# Substitutions in a nanobody against a DUF1580 protein

The nanobody covered a surface of helices, a short loop and the C-terminal tip of its target, a DUF1580 domain-containing protein from Planctomycetaceae.

Target: MINLKTETLLTLREATERVPGSPHVSTLHRWVKHGLKGIRLESCLVGGRRVTSVEAVGRFSHAITEKVDQRLSATTNDASASFDEVAAELVRAGL

Starting nanobody: DVQLVESGGGLVQPGGSLRLSCAASESYIRLNAMAWYRQGPGEQRELVAVILRIGNTLYADSVKGRFTISRDNAKNMVYLLMSNLRPEDTAVYYCNRIRSGPWGQGTQVTVSS

Predicted structure:
Amino acid sequence: MINLKTETLLTLREATERVPGSPHVSTLHRWVKHGLKGIRLESCLVGGRRVTSVEAVGRFSHAITEKVDQRLSATTNDASASFDEVAAELVRAGL
Amino acid sequence: DVQLVESGGGLVQPGGSLRLSCAASESYIRLNAMAWYRQGPGEQRELVAVILRIGNTLYADSVKGRFTISRDNAKNMVYLLMSNLRPEDTAVYYCNRIRSGPWGQGTQVTVSS
């Protein structure tokens, strides 16, 4: 959950400029609406505008990489081929 | 147009450490997820470590806890710190974006007693 008191609030457009990696605004909308790997980018409405936070983007990325690490650890001995495919999926998703 | 230059390889004993470097000619490294790959004798090139655009890292199980990928955006450099090296880590190491070419010359790491 976004903490409105402690987190650095960003509109999705501001996030393209201030988040490391400079994700495109369309990518941020997709992360909010559809998510990735069953995890959505946290957002809320503040004064009628959709906002996220620097911290929320960090939680999103961490949750996805943690889920990927857990899945790869649970797979067969051919984990390096799976690793390449998962890395490519994350890059295609804007990470 | 973009050149990737790997360096820092060498001959090291088991248990040793090396730091590999990858330089690019532009702001290439800042704008992309970057990776280290390796290719051992008679083997296919395999992904070893990834640093995502937003800074999170992923590793192959075979190197977790021993290798650390990092990035210095100001210098346009990617690094691979390799610790507790084993003979099976012997390979030519390459840096690149995920599933991209062209490849650099790579840097040879040889772990032998």
């Amino acid at each position: 959950m976004i903490n409105l008191k402690t987190e650095t609030l960003l509109t999705l457009r501001e996030a393209t400029e201030r988040v490391p990696g400079s994700p495109h605004v369309s990518t941020l909308h997709r992360w909010v609406k559809h998510g990735l790997k069953g995890i959505r980018l946290e957002s809320c409405l503040v004064g009628g505008r959709r906002v996220t936070s620097v911290e929320a983007v960090g939680r999103f990325s961490h949750a996805i990489t943690e889920k990927v690490d857990q899945r790869l650890s649970a797979t067969t001995n051919d984990a390096s081929a799976s690793f390449d495919e998962v890395a490519a999926e994350l890059v295609r998703a804007g990470l | 147009d973009v050149q990737l230059v790997e360096s820092g390889g060498g001959l090291v004993q088991p248990g040793g450490s090396l730091r590999l470097s990858c330089a690019a000619s532009e702001s290439y490294i800042r704008l992309n997820a970057m990776a280290w790959y390796r290719q051992g004798p008679g083997e296919q090139r395999e992904l070893v470590a990834v640093i995502l655009r937003i800074g999170n890292t992923l590793y192959a199980d075979s190197v977790k806890g021993r290798f650390t990928i990092s990035r210095d955006n100001a210098k346009n450099m990617v690094y691979l710190l390799m610790s507790n090296l084993r003979p099976e880590d012997t390979a030519v190491y390459y840096c690149n974006r995920i599933r991209s070419g062209p490849w650099g010359q790579g840097t040879q790491v040889t772990v032998s007693s």

Numbering runs sequentially along each chain, without an antibody scheme. Initially, the binder's CDR2 reached the target's Gly21 loop, Ser61, Thr65 and terminal Leu95. CDR2 and framework residues surrounded target Phe83, while CDR3 lay along the same helix from Asp84 to Arg92. All structures and outcomes came from comparing computer predictions, and none was measured. Each step was built on the current lead, the best design up to that point.

1. I54W+N56A replaced an isoleucine touching target Ser61 and Leu95 and an asparagine hydrogen-bonded to Ser61. Predicted binding was weaker, so the starting design stayed. Trp54 lay against target Val19 and Val57 instead, and Ala56 touched Ser61 and Thr65. The new hydrophobic contacts may not have repaid the loss of the hydrogen bond and the Leu95 contact.

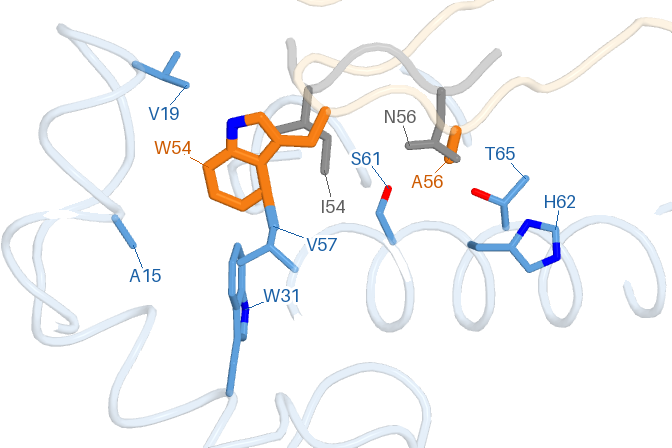
I54W+N56A with target Val19, Val57 and Ser61, showing old side chains in gray, new ones in orange and target residues in blue. Each close-up shows one of several predicted models, with close polar atoms joined by dashes; the text goes by what most predictions agree on, which may be fewer bonds.

2. R53N+I98V changed Arg53, which hydrogen-bonded to the target backbone at Gly21, Ser22 and Leu95, and Ile98, which rested on target Ala87, Ala88 and Val91. The modelled interaction became much weaker. Asn53 kept the main-chain bond to Leu95 and touched target Pro20, but was probably too short to preserve the loop hydrogen bonds. Val98 lost Ala88.

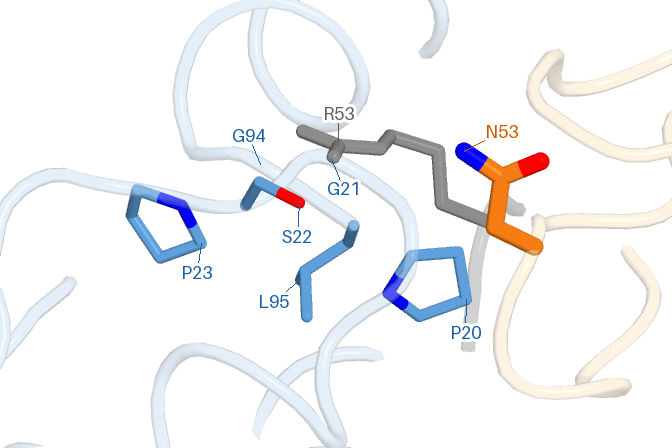
R53N with target Pro20, Gly21, Ser22 and Leu95.

3. L31I+I98V paired the same shortening of Ile98 with a change at Leu31, which had no stable target contact. Predicted binding was about the same, and the pair was not adopted. Ile31 found no partner, Val98 again lost target Ala88, and bonds to target Ser22 and Asp84 disappeared. Valine thus seemed tolerable, pointing to R53N as the likelier cost in step 2.

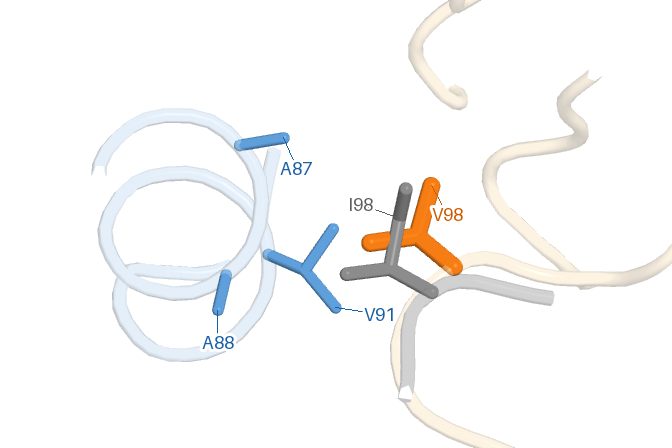
I98V with target Ala87, Ala88 and Val91.

4. L31I+I54W+N56A+S100G revisited the residues facing target Ser61, along with Leu31 and Ser100, which lacked steady contacts. The modelled interaction got stronger, and this became the current lead. Ile31 met target Pro20 and Gly21, Ala56 stayed against Ser61, and Gly100 remained unengaged. Trp54 reached target Val19, Leu28, Trp31, Val57 and Leu95. Since I54W+N56A alone had fared worse, L31I, S100G or both mattered, perhaps by letting the indole settle more fully into this hydrophobic pocket.

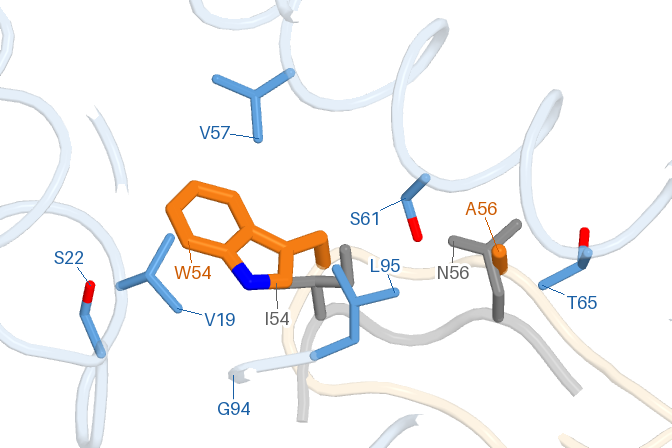
I54W+N56A with target Val19, Val57, Ser61 and Leu95.

5. A33P+G55D altered Ala33, which only grazed target Val91 and Leu95, and Gly55, which had no regular partner. Predicted binding strengthened, and both substitutions joined the current lead. Pro33 sat against Val91, and binder Arg53 gained target Val19. Proline may have filled a small gap while stiffening CDR1. Asp55 made no lasting contact, though its contribution could not be separated.

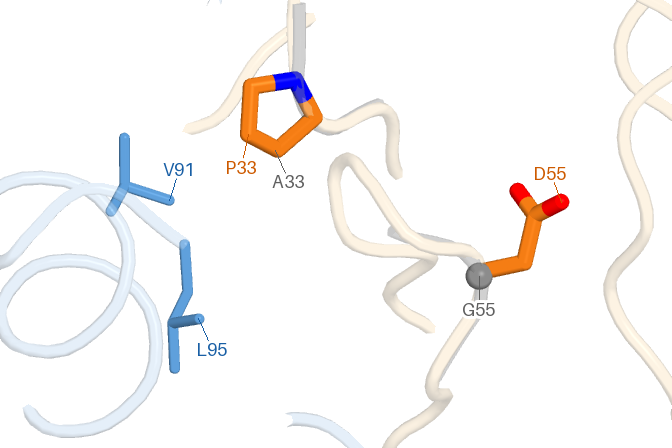
A33P+G55D with target Val91 and Leu95.

6. L58G+Y59H replaced a leucine lying across target Thr65, Val68 and Phe83 and a tyrosine skimming Asp69 and Phe83. The pair was expected to hurt greatly. Both new residues made only glancing contacts, and binder Arg53 lost its hydrogen bond to target Gly21. Removing the leucine side chain probably left a hydrophobic patch uncovered.

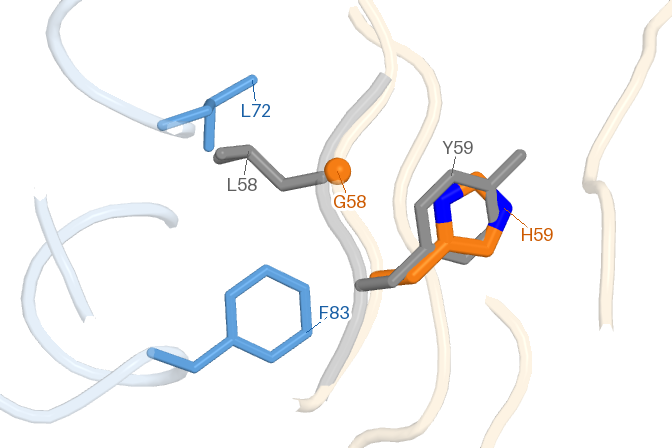
L58G+Y59H with target Leu72 and Phe83, the old binder superimposed on the new pose.

7. R30H+R53K exchanged two arginines. Arg30 brushed target Pro20, while Arg53 touched Val19 and bonded to the backbones of Gly21, Gly94 and Leu95. The result was a weaker modelled interaction. His30 made fuller contact with Pro20, but Lys53 lost Val19 and Gly94. Positive charge alone seemed insufficient, perhaps because lysine cannot bridge separate carbonyls as readily as arginine's broad guanidinium group.

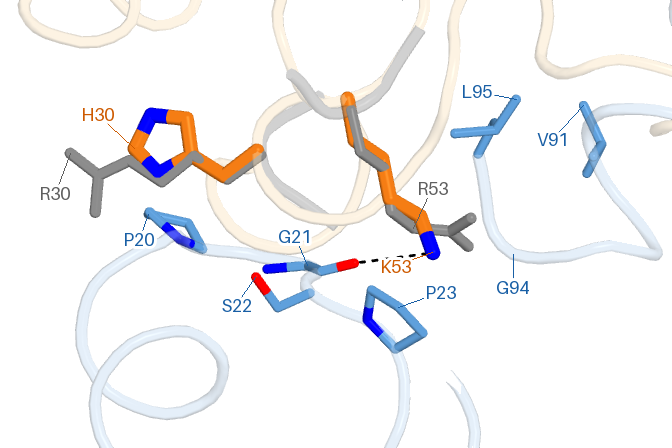
R30H+R53K with target Pro20, Gly21, Gly94 and Leu95.

8. L52Y+L58F+Y59N+R99Y changed the leucines on target Leu95 and Phe83, the peripheral Tyr59, and Arg99, which formed a salt bridge with target Asp84. Predicted binding fell sharply. The binder could not be placed reliably, so its new contacts were unknown. Crowding by the aromatic rings and loss of the salt bridge were both plausible causes.

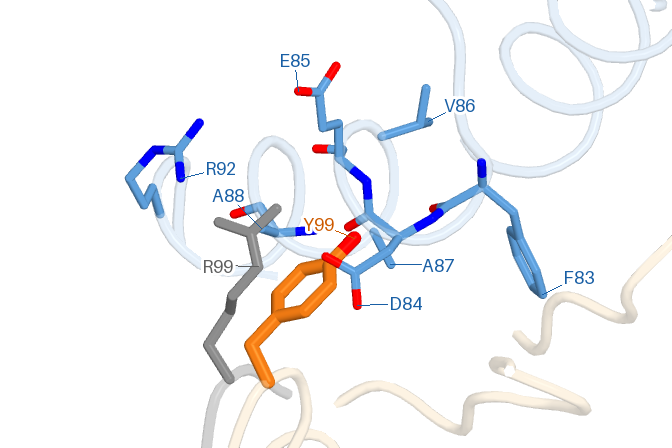
R99Y with target Asp84, Ala88 and Arg92, the variant superimposed on the earlier pose.

9. I31V+W54V shortened Ile31, which touched target Pro20 and Gly21, and Trp54, which in the current lead contacted target Val19, Pro23, Trp31, Val57 and Leu95. The modelled interaction was far weaker. Val31 hardly reached the loop, and Val54 retained only Val57. Both were still hydrophobic, suggesting that the missing property was size.

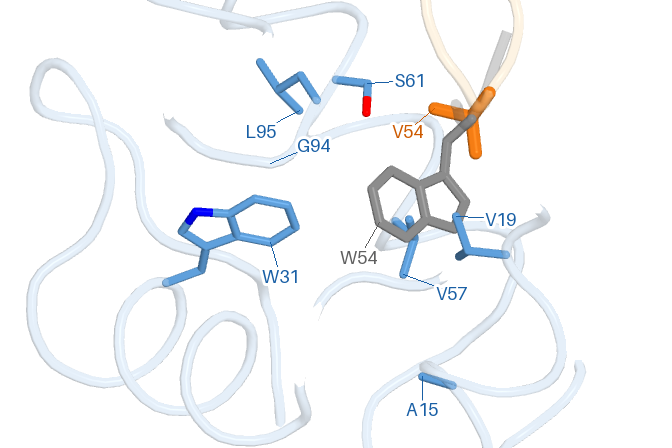
W54V with target Val19, Trp31, Val57 and Leu95.

10. L58E+I98L changed the binder's contacts with target Thr65, Val68 and Phe83 and with Ala87, Ala88 and Val91, respectively. A large loss of binding was predicted, and no dependable arrangement of the complex emerged. Burying glutamate's charge against valine and phenylalanine would probably be costly, although Leu98 may also have contributed.

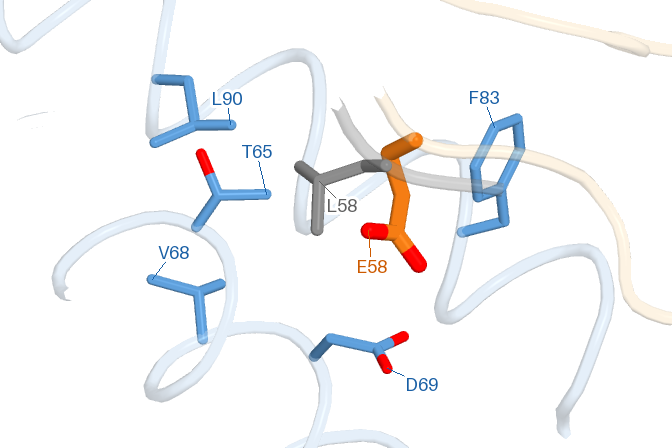
L58E with target Thr65, Val68, Asp69 and Phe83.

11. P33T+W54F+A56N+I98V altered both residues on target Val91, the pocket tryptophan, and the alanine beside target Ser61 and Thr65. Together they were expected to hurt substantially. Thr33 hydrogen-bonded to the target's Leu95 backbone and Asn56 to Ser61, but Phe54 missed target Pro23 and Trp31, Val98 lost Ala88, and Arg53 lost its Gly21 bond. The added polar bonds apparently could not offset a looser fit at the pocket and loop.

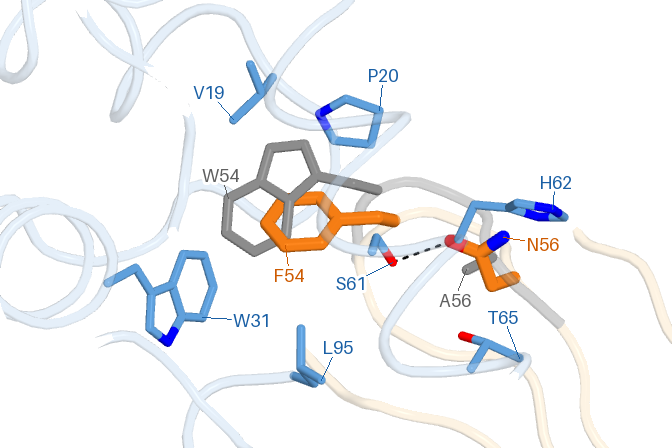
W54F+A56N with target Val19, Trp31, Ser61 and Thr65.

12. I31Q+L52V replaced the isoleucine on target Pro20 and Gly21 and the leucine on target Leu95. The modelled interaction weakened greatly. Val52 kept Leu95 and added target Leu90, whereas Gln31 held no steady contact and Arg53 lay less closely against Gly21. Losing nonpolar cover over the loop seemed the likelier cause, though neither substitution was tested alone.

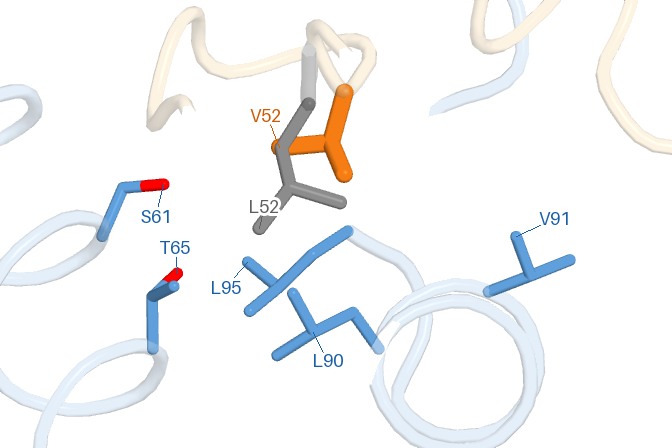
L52V with target Leu90 and Leu95.

13. P33S+I98L changed the two binder residues touching target Val91. Binding was predicted to be weaker. Ser33 traded Val91 for a hydrogen bond to the target's Leu95 backbone, while Leu98 kept isoleucine's partners. Elsewhere, Val50 lost target Phe83, Arg53 lost Val19 and Trp54 lost Trp31, suggesting that a local change of shape had disturbed the wider fit.

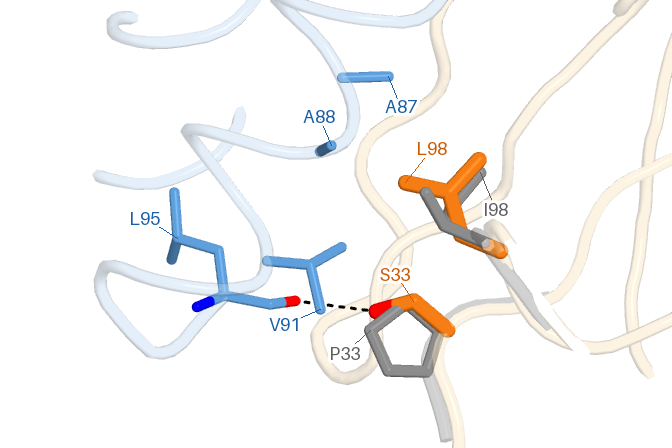
P33S+I98L with target Ala87, Ala88, Val91 and Leu95.

14. R30S+P33A+R53K+W54I changed the arginine near target Pro20, the proline on Val91, the arginine bridging Gly21 and Gly94, and the pocket tryptophan. Much weaker predicted binding followed. Ser30 had no stable partner, Ala33 scarcely reached Val91, Lys53 lacked the Gly94 bond, and Ile54 missed target Pro23, Trp31 and Val57. These losses probably added up.

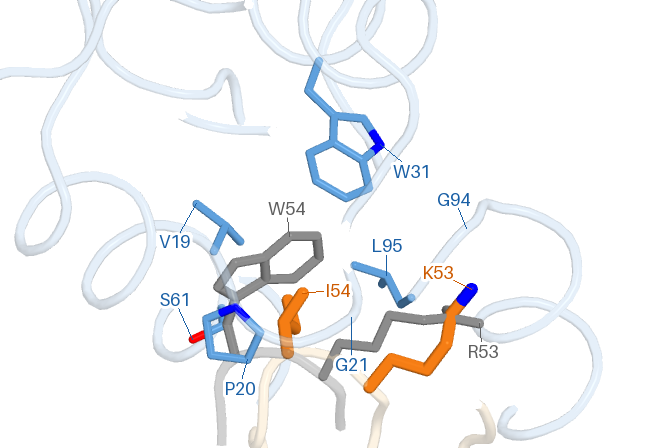
R53K+W54I with target Val19, Gly21, Ser61 and Leu95.

15. L52Y+I98L replaced the leucine against target Leu95 and the isoleucine against Ala87, Ala88 and Val91. This was expected to hurt severely, and the binder's position became uncertain. Leu98 had been compatible with a defined complex in step 13, so suspicion fell on Tyr52, whose ring may have been too large for the space beside Leu95.

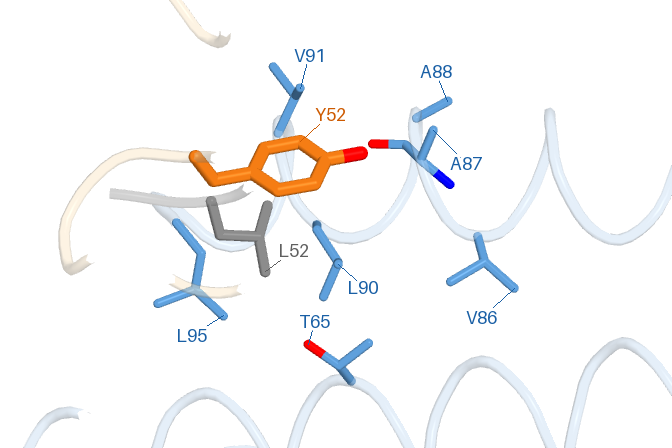
L52Y with target Leu90, Val91 and Leu95.

16. V50S+R53G+Y59H+I98T altered Val50 on target Phe83, the backbone-binding Arg53, the lightly engaged Tyr59, and Ile98 on the target's last helix. The modelled interaction got far weaker, with no trustworthy placement. The set removed arginine's side-chain hydrogen bonds and put hydroxyl groups at two nonpolar contacts, any of which could have been responsible.

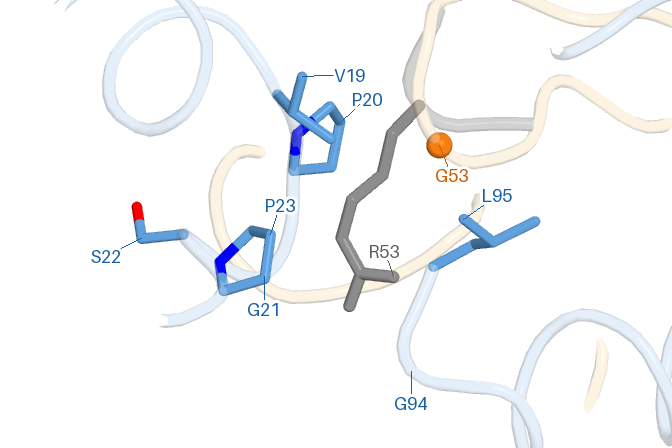
R53G with target Val19, Gly21, Gly94 and Leu95.

17. I31M+P33W changed the CDR1 residues resting on target Pro20, Gly21 and Val91. Predicted binding dropped steeply, and the complex was too uncertain to assign contacts. Tryptophan may not have fitted where compact proline sat, while the effect of methionine remained unresolved.

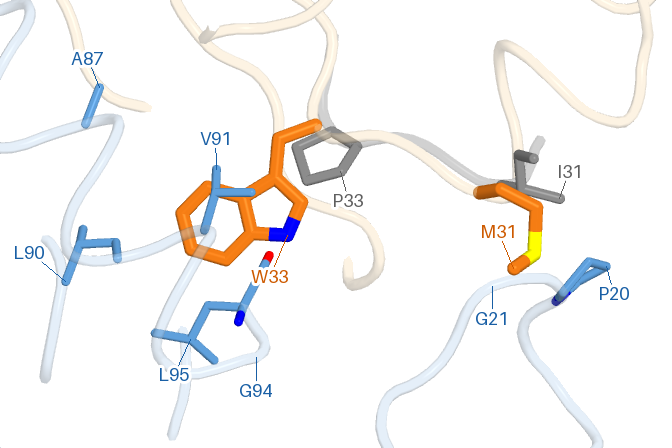
I31M+P33W with target Pro20, Gly21 and Val91, the variant superimposed on the earlier pose.

18. P33D+W54N+D55G+A56N replaced the proline on target Val91, the pocket tryptophan, the unengaged Asp55, and the alanine on target Ser61 and Thr65. The combination was expected to hurt badly, and it gave no reliable binding geometry. Asp33 and Asn54 would have offered polar groups to hydrophobic surfaces, a likely mismatch.

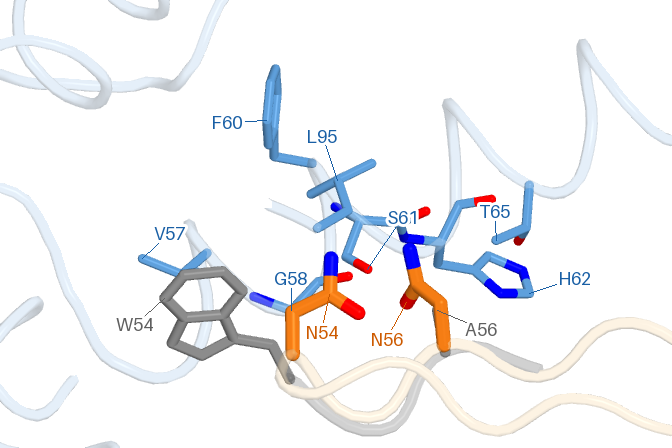
W54N+A56N with target Val57, Ser61 and Thr65, the variant superimposed on the earlier pose.

19. L52Y+R53I+L58I+R99N changed the leucines on target Leu95 and Phe83 and the arginines bonded to target Gly21, Gly94 and Asp84. The modelled interaction was much weaker. As with every Tyr52 variant, the binder's placement was unresolved. Crowding was again possible, as was a cost from losing both arginines' polar bonds.

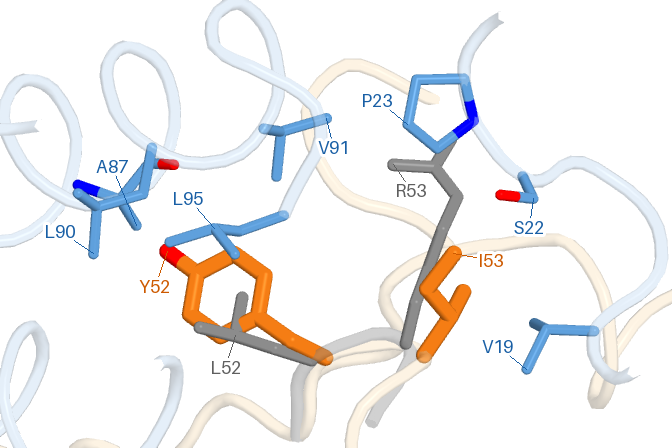
L52Y+R53I with target Val19, Leu90 and Leu95, the variant superimposed on the earlier pose.

The best design overall came from step 5 and carried L31I+A33P+I54W+G55D+N56A+S100G. Its predicted binding was far stronger than that of the starting nanobody, and its interface was modelled with confidence.

Final nanobody: DVQLVESGGGLVQPGGSLRLSCAASESYIRINPMAWYRQGPGEQRELVAVILRWDATLYADSVKGRFTISRDNAKNMVYLLMSNLRPEDTAVYYCNRIRGGPWGQGTQVTVSS

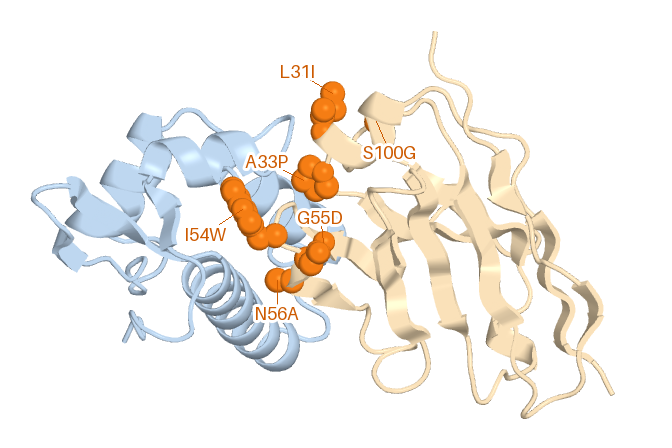
The final complex, with the target pale blue, the binder pale orange and side chains that differ from the start as orange spheres.

The predictions favored a binder that filled the target's hydrophobic pocket and held the neighboring loop and C-terminus. Tryptophan at binder position 54 covered target Val19, Pro23, Trp31, Val57 and Leu95, though it brought a gain only in the company of Ile31, Ala56 and Gly100. Arginine at 53 bridged the target's Gly21 and Gly94 backbones. In CDR1, the preferred residues were isoleucine at 31 against target Pro20 and Gly21, and compact proline at 33, introduced together with Asp55, against target Val91.

Along the helices, the favored design kept aliphatic side chains: Leu47, Val50 and Leu58 around target Phe83, and Ile98 on Ala87, Ala88 and Val91, with Leu52 nearby on Leu95. Binder Lys64 and Arg99 formed salt bridges with target Asp69 and Asp84. Because substitutions always came in groups, the warnings are inferences, but the predictions disfavored shrinking Trp54, replacing Arg53 even with lysine, placing large aromatic rings at 33 or 52, and swapping nonpolar contacts for glycine or for polar or charged side chains.